# Editing an antibody against a LuxR-family regulator from Bacteroidota

The surface that the binder covers consists of loops rich in acidic residues and, beside them, helices that mix charged and hydrophobic side chains. It belongs to a two-component transcriptional regulator of the LuxR family from Bacteroidota, and the sequence used may represent one domain. The binder is an antibody Fv, numbered sequentially along each chain.

Target: MKRIIIADDHSFIRLGIIQILKDEYPTVEITEVGDGESLIKTVIQQDFDLVITDLEMPGRSGLDALVQIKLIKPSLPVLVLSIYTEELYAVRVLKAGASG

Starting design: VH: EVQLQESGPSLVKPSQTLSLTCSVTGDSITSFYWSWIRKFPGNKLEYMGYISGRGYTEYHPSLKSRISITRDTSKNQHYLQLSSVTTEDTATYYCANESLDYWGEGTLVTVSA VL: DIVLTQSPATLSVTPGDSVSLSCRASQSVYKMLHWYQQKSHESPRLLIKYTTQLDSGIPSRFSGSGSGTDFTLSINSVETEDFGMYFCQQSFEYPYTFGGGTKLEIK

Folding the sequences together gives this model.
Amino acid sequence: MKRIIIADDHSFIRLGIIQILKDEYPTVEITEVGDGESLIKTVIQQDFDLVITDLEMPGRSGLDALVQIKLIKPSLPVLVLSIYTEELYAVRVLKAGASG
Amino acid sequence: EVQLQESGPSLVKPSQTLSLTCSVTGDSITSFYWSWIRKFPGNKLEYMGYISGRGYTEYHPSLKSRISITRDTSKNQHYLQLSSVTTEDTATYYCANESLDYWGEGTLVTVSA
Amino acid sequence: DIVLTQSPATLSVTPGDSVSLSCRASQSVYKMLHWYQQKSHESPRLLIKYTTQLDSGIPSRFSGSGSGTDFTLSINSVETEDFGMYFCQQSFEYPYTFGGGTKLEIK
Repeated sequence: MKRIIIADDHSFIRLGIIQILKDEYPTVEITEVGDGESLIKTVIQQDFDLVITDLEMPGRSGLDALVQIKLIKPSLPVLVLSIYTEELYAVRVLKAGASG
Repeated sequence: EVQLQESGPSLVKPSQTLSLTCSVTGDSITSFYWSWIRKFPGNKLEYMGYISGRGYTEYHPSLKSRISITRDTSKNQHYLQLSSVTTEDTATYYCANESLDYWGEGTLVTVSA
Repeated sequence: DIVLTQSPATLSVTPGDSVSLSCRASQSVYKMLHWYQQKSHESPRLLIKYTTQLDSGIPSRFSGSGSGTDFTLSINSVETEDFGMYFCQQSFEYPYTFGGGTKLEIK
């Protein structure tokens, strides 16, 4: 069973991602959080196979959350989603060393 | 290179609103989270709060009723307002980026009758 | 709030000495602990991020260690430009907090 955590404050995009994951992995367990602080605390407390995060969300940026997650759980894959200004966000993600 | 510069009055009377501007060059304020920090006499540092590129804010709980952080993206500036000040708000005020690795020069604000 | 307690409050040394500065957190901040230097009339300068990572341009005589609640900043062979205030800061949980500082001064 795949366990995935999704951090995104755009609810309709989150729903789309969840539907795609459920179609591909019907038994997937999905945890949703709406802010970066909740993302980090939940990743500390529970085991996941994948983190999906937006770069900008309430509480803490996804970029800062990515750095912290990699320090705590180095082998946990992190997929970063960018909806706006993709080139600018992609450059920042690459400089931070993100998986995505 | 990102650079930050605080500006505003250096003297504010008790019960008034302290208002400061942070001018950012070298990047767009819509791309980062931007922080305000103050340093009291006696070397105590306090993180006051932030504003994100999309306008999310979070404030130190002790300041929540008196603080406002806002922005003007057309001017690439963000602003600190602290209402109902007392002499205990006398401090050097800094703006900084999210990771606190870029700081402004700081501006001393004295609250005195 | 997570309280960071720095010790000693003041450390008097001769250039060339090696020193260690302590920061203790009231609860685990994992590795989300950072160190700053502040000289008189200057803004804080980031030295070490995430416990051990030297910031760009910081001399290798600075190093950091620790995890959880106990953290150390070490300066190998103090130089005259190193005198000033040193602060730790946690970024694990809002509100972010700073330690009370350690003053490094010439003996």

At the outset, the heavy chain lies over the target's Asp9, His10 and the stretch from Asp54 to Ser61. The light chain meets the helices carrying target Glu37 to Ile44 and Asp64 to Ile72. All structures and effects on binding described here are computed, not measured. Each mutant is made from, and compared with, the best design so far.

## Light-chain Y50V

Light-chain Y50V gives a much lower predicted affinity. Tyr50, in CDR-L2, hydrogen-bonds to the target's Asp64 and rests against Val67 and Leu71. The mutant cannot be placed with confidence, perhaps because valine is too short to cover that helix.

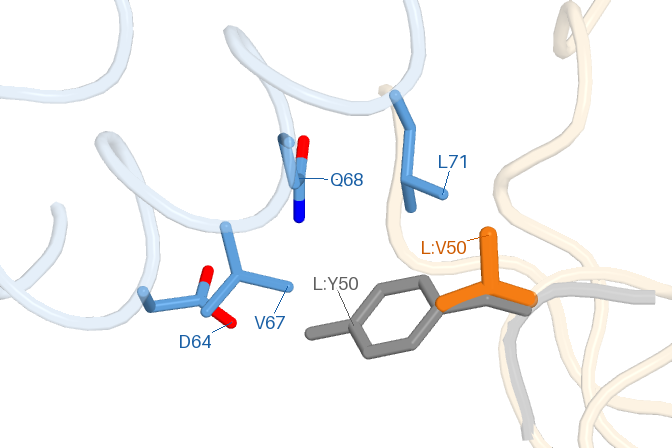
Light-chain Y50V overlaid on the earlier pose near target Asp64, Val67 and Leu71, with the old side chain gray, the new one orange and target residues blue. Each close-up shows one of several predicted models, with close polar atoms joined by dashes; the text counts only contacts that most of the models share.

## Light-chain Y50F

With light-chain Y50F, predicted affinity is again far lower, and no reliable pose emerges. Phenylalanine retains the ring but lacks the hydroxyl that meets target Asp64, which suggests that hydrophobic bulk alone is insufficient here.

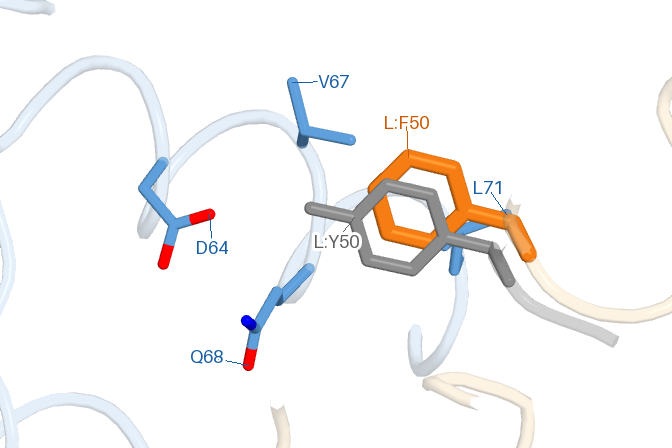
Light-chain Y50F beside target Asp64, Val67 and Leu71.

## Heavy-chain Y33N

Predicted affinity is much lower for heavy-chain Y33N. Tyr33, in CDR-H1, lies against the target's Glu56, Arg60 and Ser61 and hydrogen-bonds to the Met57 backbone. The mutant's position is uncertain, but asparagine probably has too little reach and surface to span this loop.

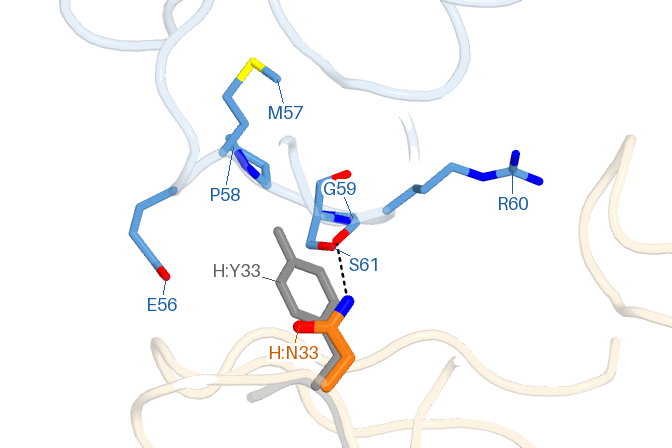
Heavy-chain Y33N with the target loop from Glu56 to Ser61.

## Light-chain Y50R

The light-chain Y50R mutant has a far lower predicted affinity and no dependable pose. Arginine could in principle pair with target Asp64, but a flexible, charged chain may be a poor cover for Val67 and Leu71. Of the side chains tried here, only tyrosine combines a ring with a polar tip.

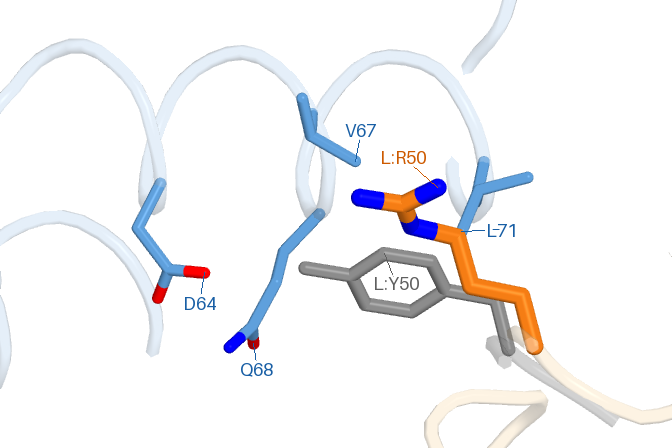
Light-chain Y50R near target Asp64, Val67 and Leu71.

## Light-chain Y94F

For light-chain Y94F, predicted affinity is much lower. Tyr94, in CDR-L3, hydrogen-bonds through its backbone to the target's Glu37, a bond that phenylalanine could also make. The mutant yields no trustworthy pose, and the contacts do not explain the loss.

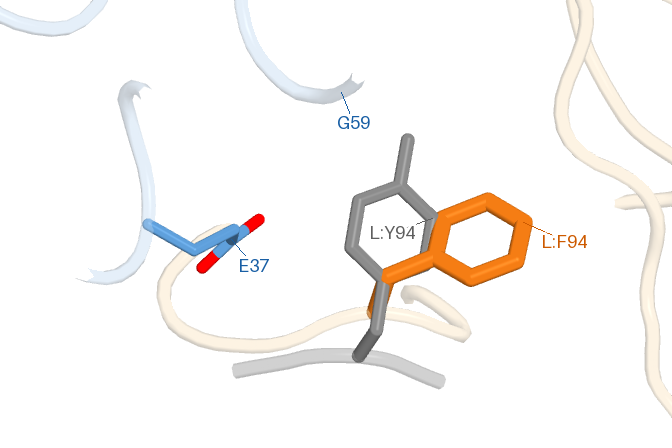
Light-chain Y94F alongside target Glu37 and Gly59.

## Heavy-chain G53Y

Heavy-chain G53Y gives a higher predicted affinity. This CDR-H2 position keeps its backbone hydrogen bond to the target's Glu56, while the new ring reaches Tyr84. Heavy-chain Phe32 also gains contact with target Leu55, and heavy-chain Tyr33 bonds to the target's Arg60 backbone. The benefit may come from the ring or from these neighbouring adjustments. The edit is carried forward.

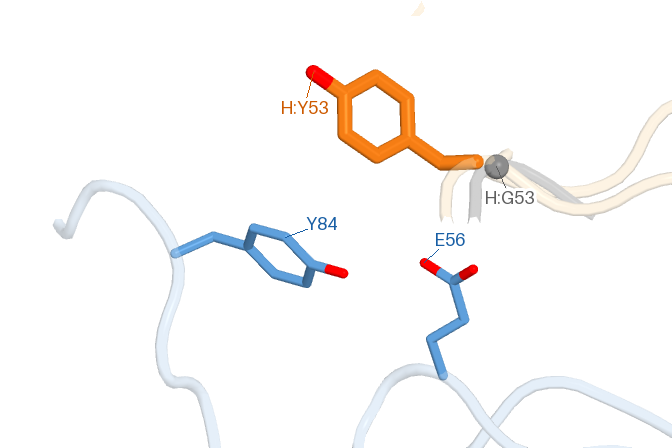
Heavy-chain G53Y with target Glu56 and Tyr84.

## Heavy-chain Y56N

Heavy-chain Y56N leaves predicted affinity far lower, without a credible pose. Tyr56, in CDR-H2, hydrogen-bonds to the target's Asp9 and also lies against Glu56, Met57 and Pro58. Asparagine is probably too small to bridge these two loops.

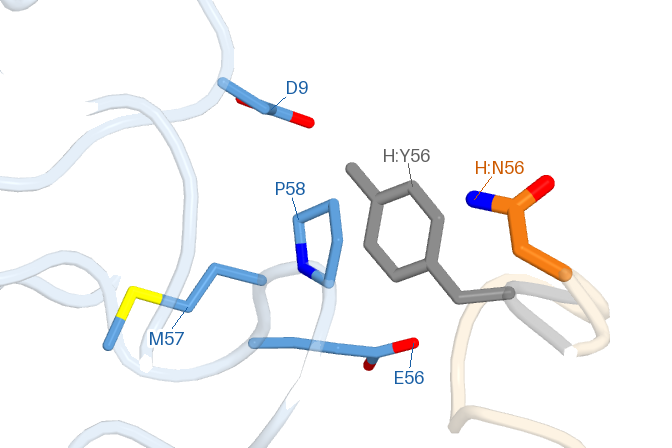
Heavy-chain Y56N overlaid on the earlier pose near target Asp9, Glu56, Met57 and Pro58.

## Heavy-chain R54M

Predicted affinity is lower with heavy-chain R54M. Arg54, in CDR-H2, forms salt bridges with the target's Asp9 and Asp54. Methionine keeps a backbone bond to target Glu56 and touches Ile83, but offers no charge to this acidic cluster, a likely cost. Heavy-chain Ser52 and Tyr53 also lose contacts with target Glu56.

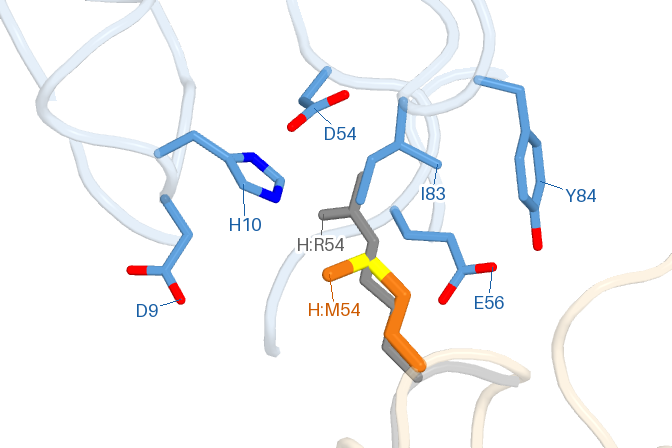
Heavy-chain R54M among target Asp9, Asp54, Glu56 and Ile83.

## Heavy-chain I29L

Heavy-chain I29L leaves predicted affinity essentially unchanged. Ile29, in CDR-H1, touches the target's Leu88 and Arg92 and bonds to the latter through its backbone, whereas leucine makes no lasting contact. These interactions therefore seem to contribute little. Isoleucine stays.

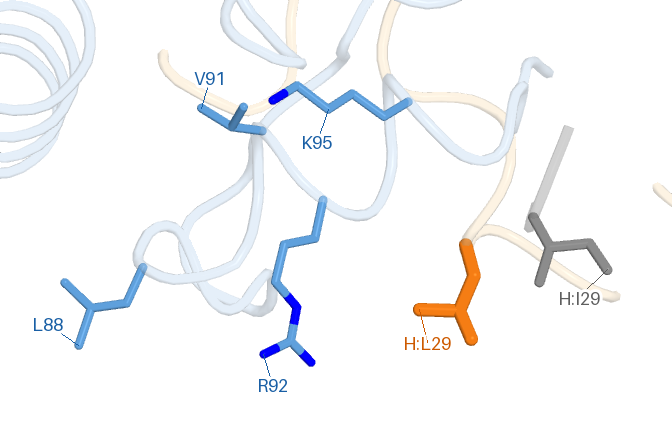
Heavy-chain I29L near target Leu88 and Arg92.

## Heavy-chain F32N

The heavy-chain F32N mutant has a lower predicted affinity. Phe32, in CDR-H1, sits against the target's Leu55, Glu56, Tyr84 and Arg92, and asparagine holds none of these contacts. Heavy-chain Tyr53 gains some packing, but heavy-chain Tyr33 and Tyr56 each lose a hydrogen bond. The large nonpolar ring may thus support its neighbours as well as cover the target.

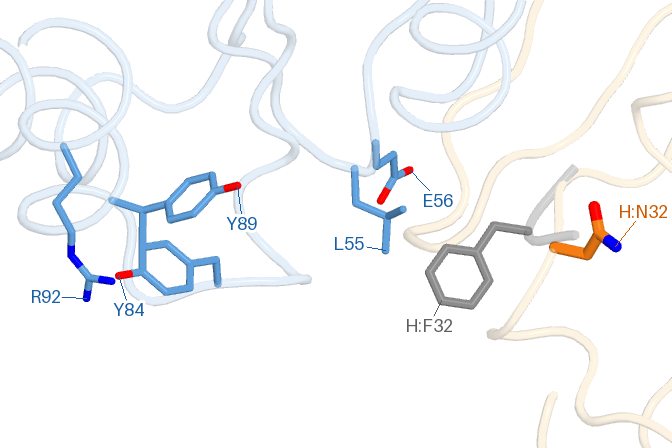
Heavy-chain F32N with target Leu55, Glu56, Tyr84 and Arg92.

## Light-chain Y94L

With light-chain Y94L, predicted affinity is higher. Tyrosine by now only grazes the target's Glu37, while leucine settles against both Glu37 and Gly59. Heavy-chain Glu58 gains a hydrogen bond to the target's Gly59 backbone. A compact, branched side chain may fit this space better than either aromatic ring, although phenylalanine was tried in an earlier background.

Light-chain Tyr50 meanwhile loses its bond to target Asp64, so that bond alone may not explain the preference for tyrosine there. Y94L joins G53Y in the best design so far.

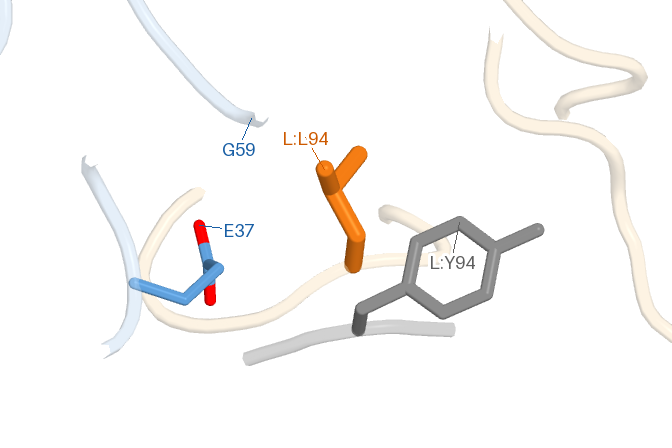
Light-chain Y94L beside target Glu37 and Gly59.

## Light-chain Y96I

Light-chain Y96I results in lower predicted affinity. Tyr96, in CDR-L3, only brushes the target's Arg60, and isoleucine has no stable contact. The heavy chain picks up packing elsewhere, but light-chain Leu94 loses target Glu37 and heavy-chain Glu58 loses its bond to target Gly59. Tyr96 may act indirectly, by positioning these neighbours.

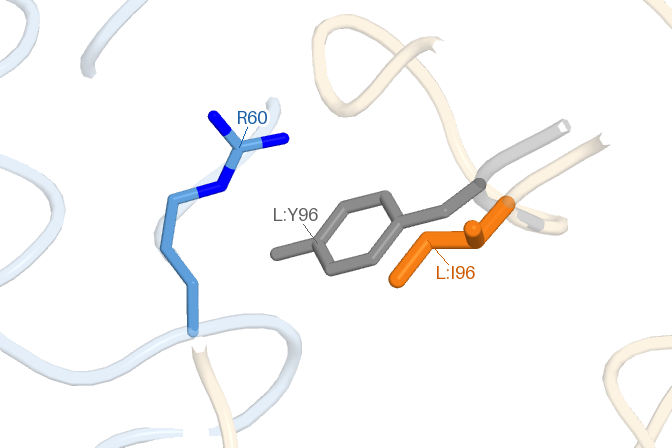
Light-chain Y96I near target Arg60.

## Heavy-chain Y56R

For heavy-chain Y56R, predicted affinity is lower. Arginine replaces tyrosine's hydrogen bond with salt bridges to the target's Asp9 and Glu56, and still touches Met57 and Pro58. However, heavy-chain Tyr33 loses contacts with target Glu56 and Arg60, and light-chain Met32 loses target Leu71. Complementary charge apparently does not make up for the fit of the ring.

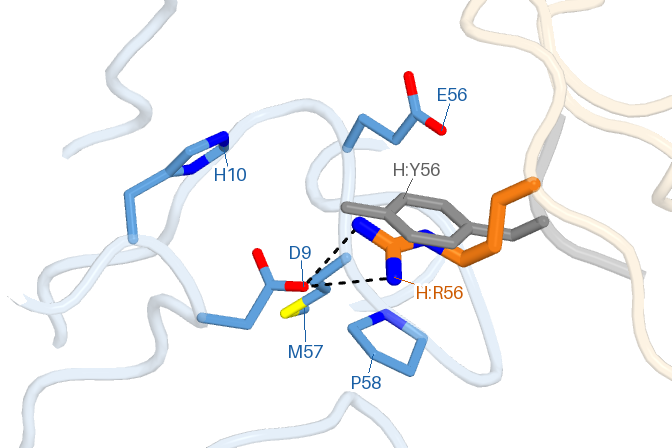
Heavy-chain Y56R with target Asp9, Glu56, Met57 and Pro58.

## Heavy-chain T30L

Heavy-chain T30L makes no appreciable difference to predicted affinity. Thr30, in CDR-H1, scarcely reaches the target's Leu63, and leucine finds no consistent partner, as might be expected at the rim of the interface. Threonine is retained.

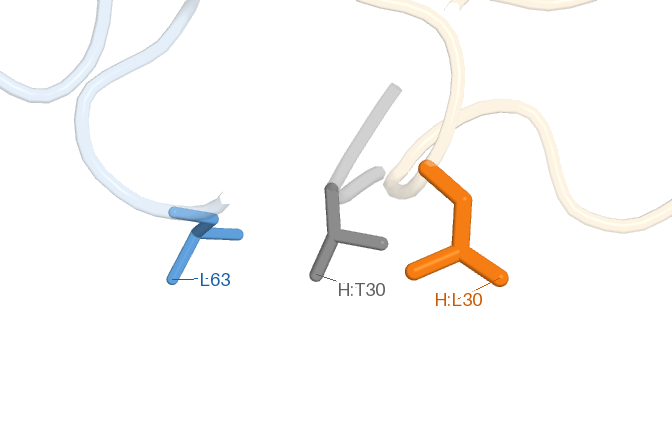
Heavy-chain T30L near target Leu63.

## Light-chain S91N

Predicted affinity is higher for light-chain S91N. Serine and asparagine at this CDR-L3 position make the same backbone hydrogen bonds to the target's Arg60 and Gln68, so the contacts leave the gain unexplained. The edit becomes part of the best design so far.

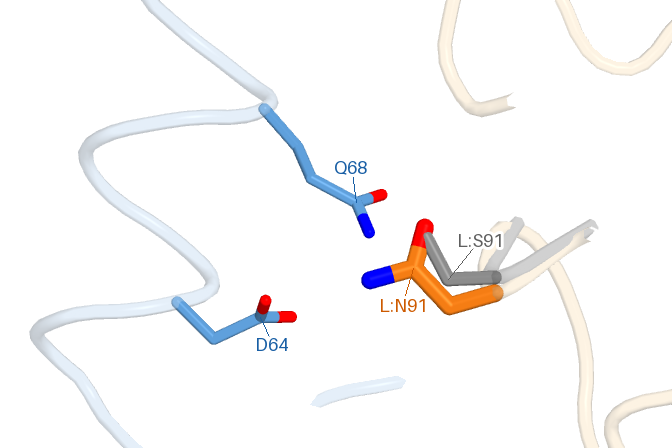
Light-chain S91N beside target Asp64 and Gln68.

## Heavy-chain Y56N in the updated background

Repeated in the presence of light-chain Y94L and S91N, heavy-chain Y56N gives a lower predicted affinity. This time a pose is available: asparagine hydrogen-bonds to the target's Glu56 but gives up tyrosine's contacts with Asp9, Met57 and Pro58. Heavy-chain Tyr53 gains packing, while heavy-chain Tyr33 and Ser52 lose contacts. As with arginine, new polar bonding seems unable to replace the ring.

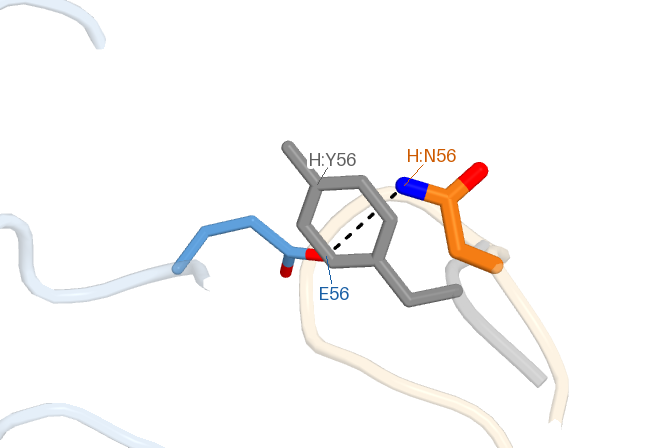
Heavy-chain Y56N near target Glu56, with the old binder overlaid on the new pose.

## Heavy-chain E58D

With heavy-chain E58D, predicted affinity is about the same. Glu58, in CDR-H2, now only skims the target's Pro58 and Gly59, and the shorter aspartate makes no persistent contact. There appears to be little to lose, and glutamate remains.

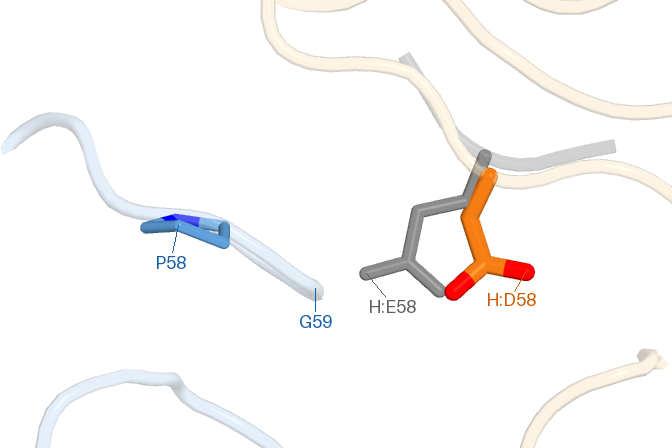
Heavy-chain E58D next to target Pro58 and Gly59.

## Heavy-chain Y53G

The reversion, heavy-chain Y53G, leaves predicted affinity virtually level. Both residues bond through the backbone to the target's Glu56, and with glycine, heavy-chain Arg54 regains a salt bridge to target Asp54. Tyrosine is no longer packed against target Tyr84, so its earlier advantage may depend on the background. Tyr53 is kept.

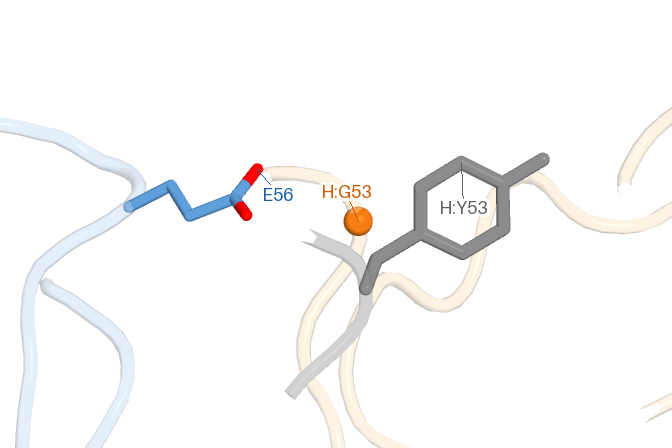
Heavy-chain Y53G with target Glu56.

## The best design overall

The best design carries heavy-chain G53Y and light-chain Y94L and S91N. Its predicted affinity is much higher than that of the starting design, and its interface is modelled with confidence.

Final design: VH: EVQLQESGPSLVKPSQTLSLTCSVTGDSITSFYWSWIRKFPGNKLEYMGYISYRGYTEYHPSLKSRISITRDTSKNQHYLQLSSVTTEDTATYYCANESLDYWGEGTLVTVSA VL: DIVLTQSPATLSVTPGDSVSLSCRASQSVYKMLHWYQQKSHESPRLLIKYTTQLDSGIPSRFSGSGSGTDFTLSINSVETEDFGMYFCQQNFELPYTFGGGTKLEIK

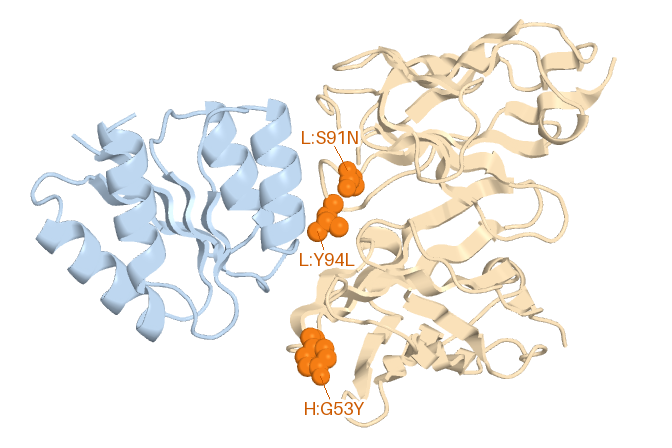
The final complex, with the target pale blue, the binder pale orange and side chains that differ from the start as orange spheres.

## What this target wants from a binder

The predictions favor aromatic cover for the target loop from Leu55 to Ser61. Heavy-chain Tyr33 and Tyr56 combine broad packing with hydrogen bonds, and heavy-chain Phe32 covers target Leu55. Arginine is preferred to methionine at heavy-chain position 54, near the acidic cluster, although its salt bridges are absent from the final model. Heavy-chain position 53 bonds through its backbone and, in the final background, accepts glycine or tyrosine.

On the helical side, the predictions favor light-chain Tyr50 over target Val67 and Leu71, and light-chain Leu94 against target Glu37 and Gly59. They also prefer asparagine at light-chain position 91 and tyrosine at 96, for less evident reasons. Other contacts persist but were not tested by editing, including light-chain Tyr30, Met32 and Phe92 on the hydrophobic helix faces, and the salt bridge from light-chain Glu93 to target Lys41.

The modelled results argue against replacing the central rings with small polar residues, exchanging light-chain Tyr50 even for phenylalanine, or trading a well-seated tyrosine for arginine simply because a target carboxylate is near. The edits tried at heavy-chain positions 29, 30 and 58 bring little predicted gain or loss.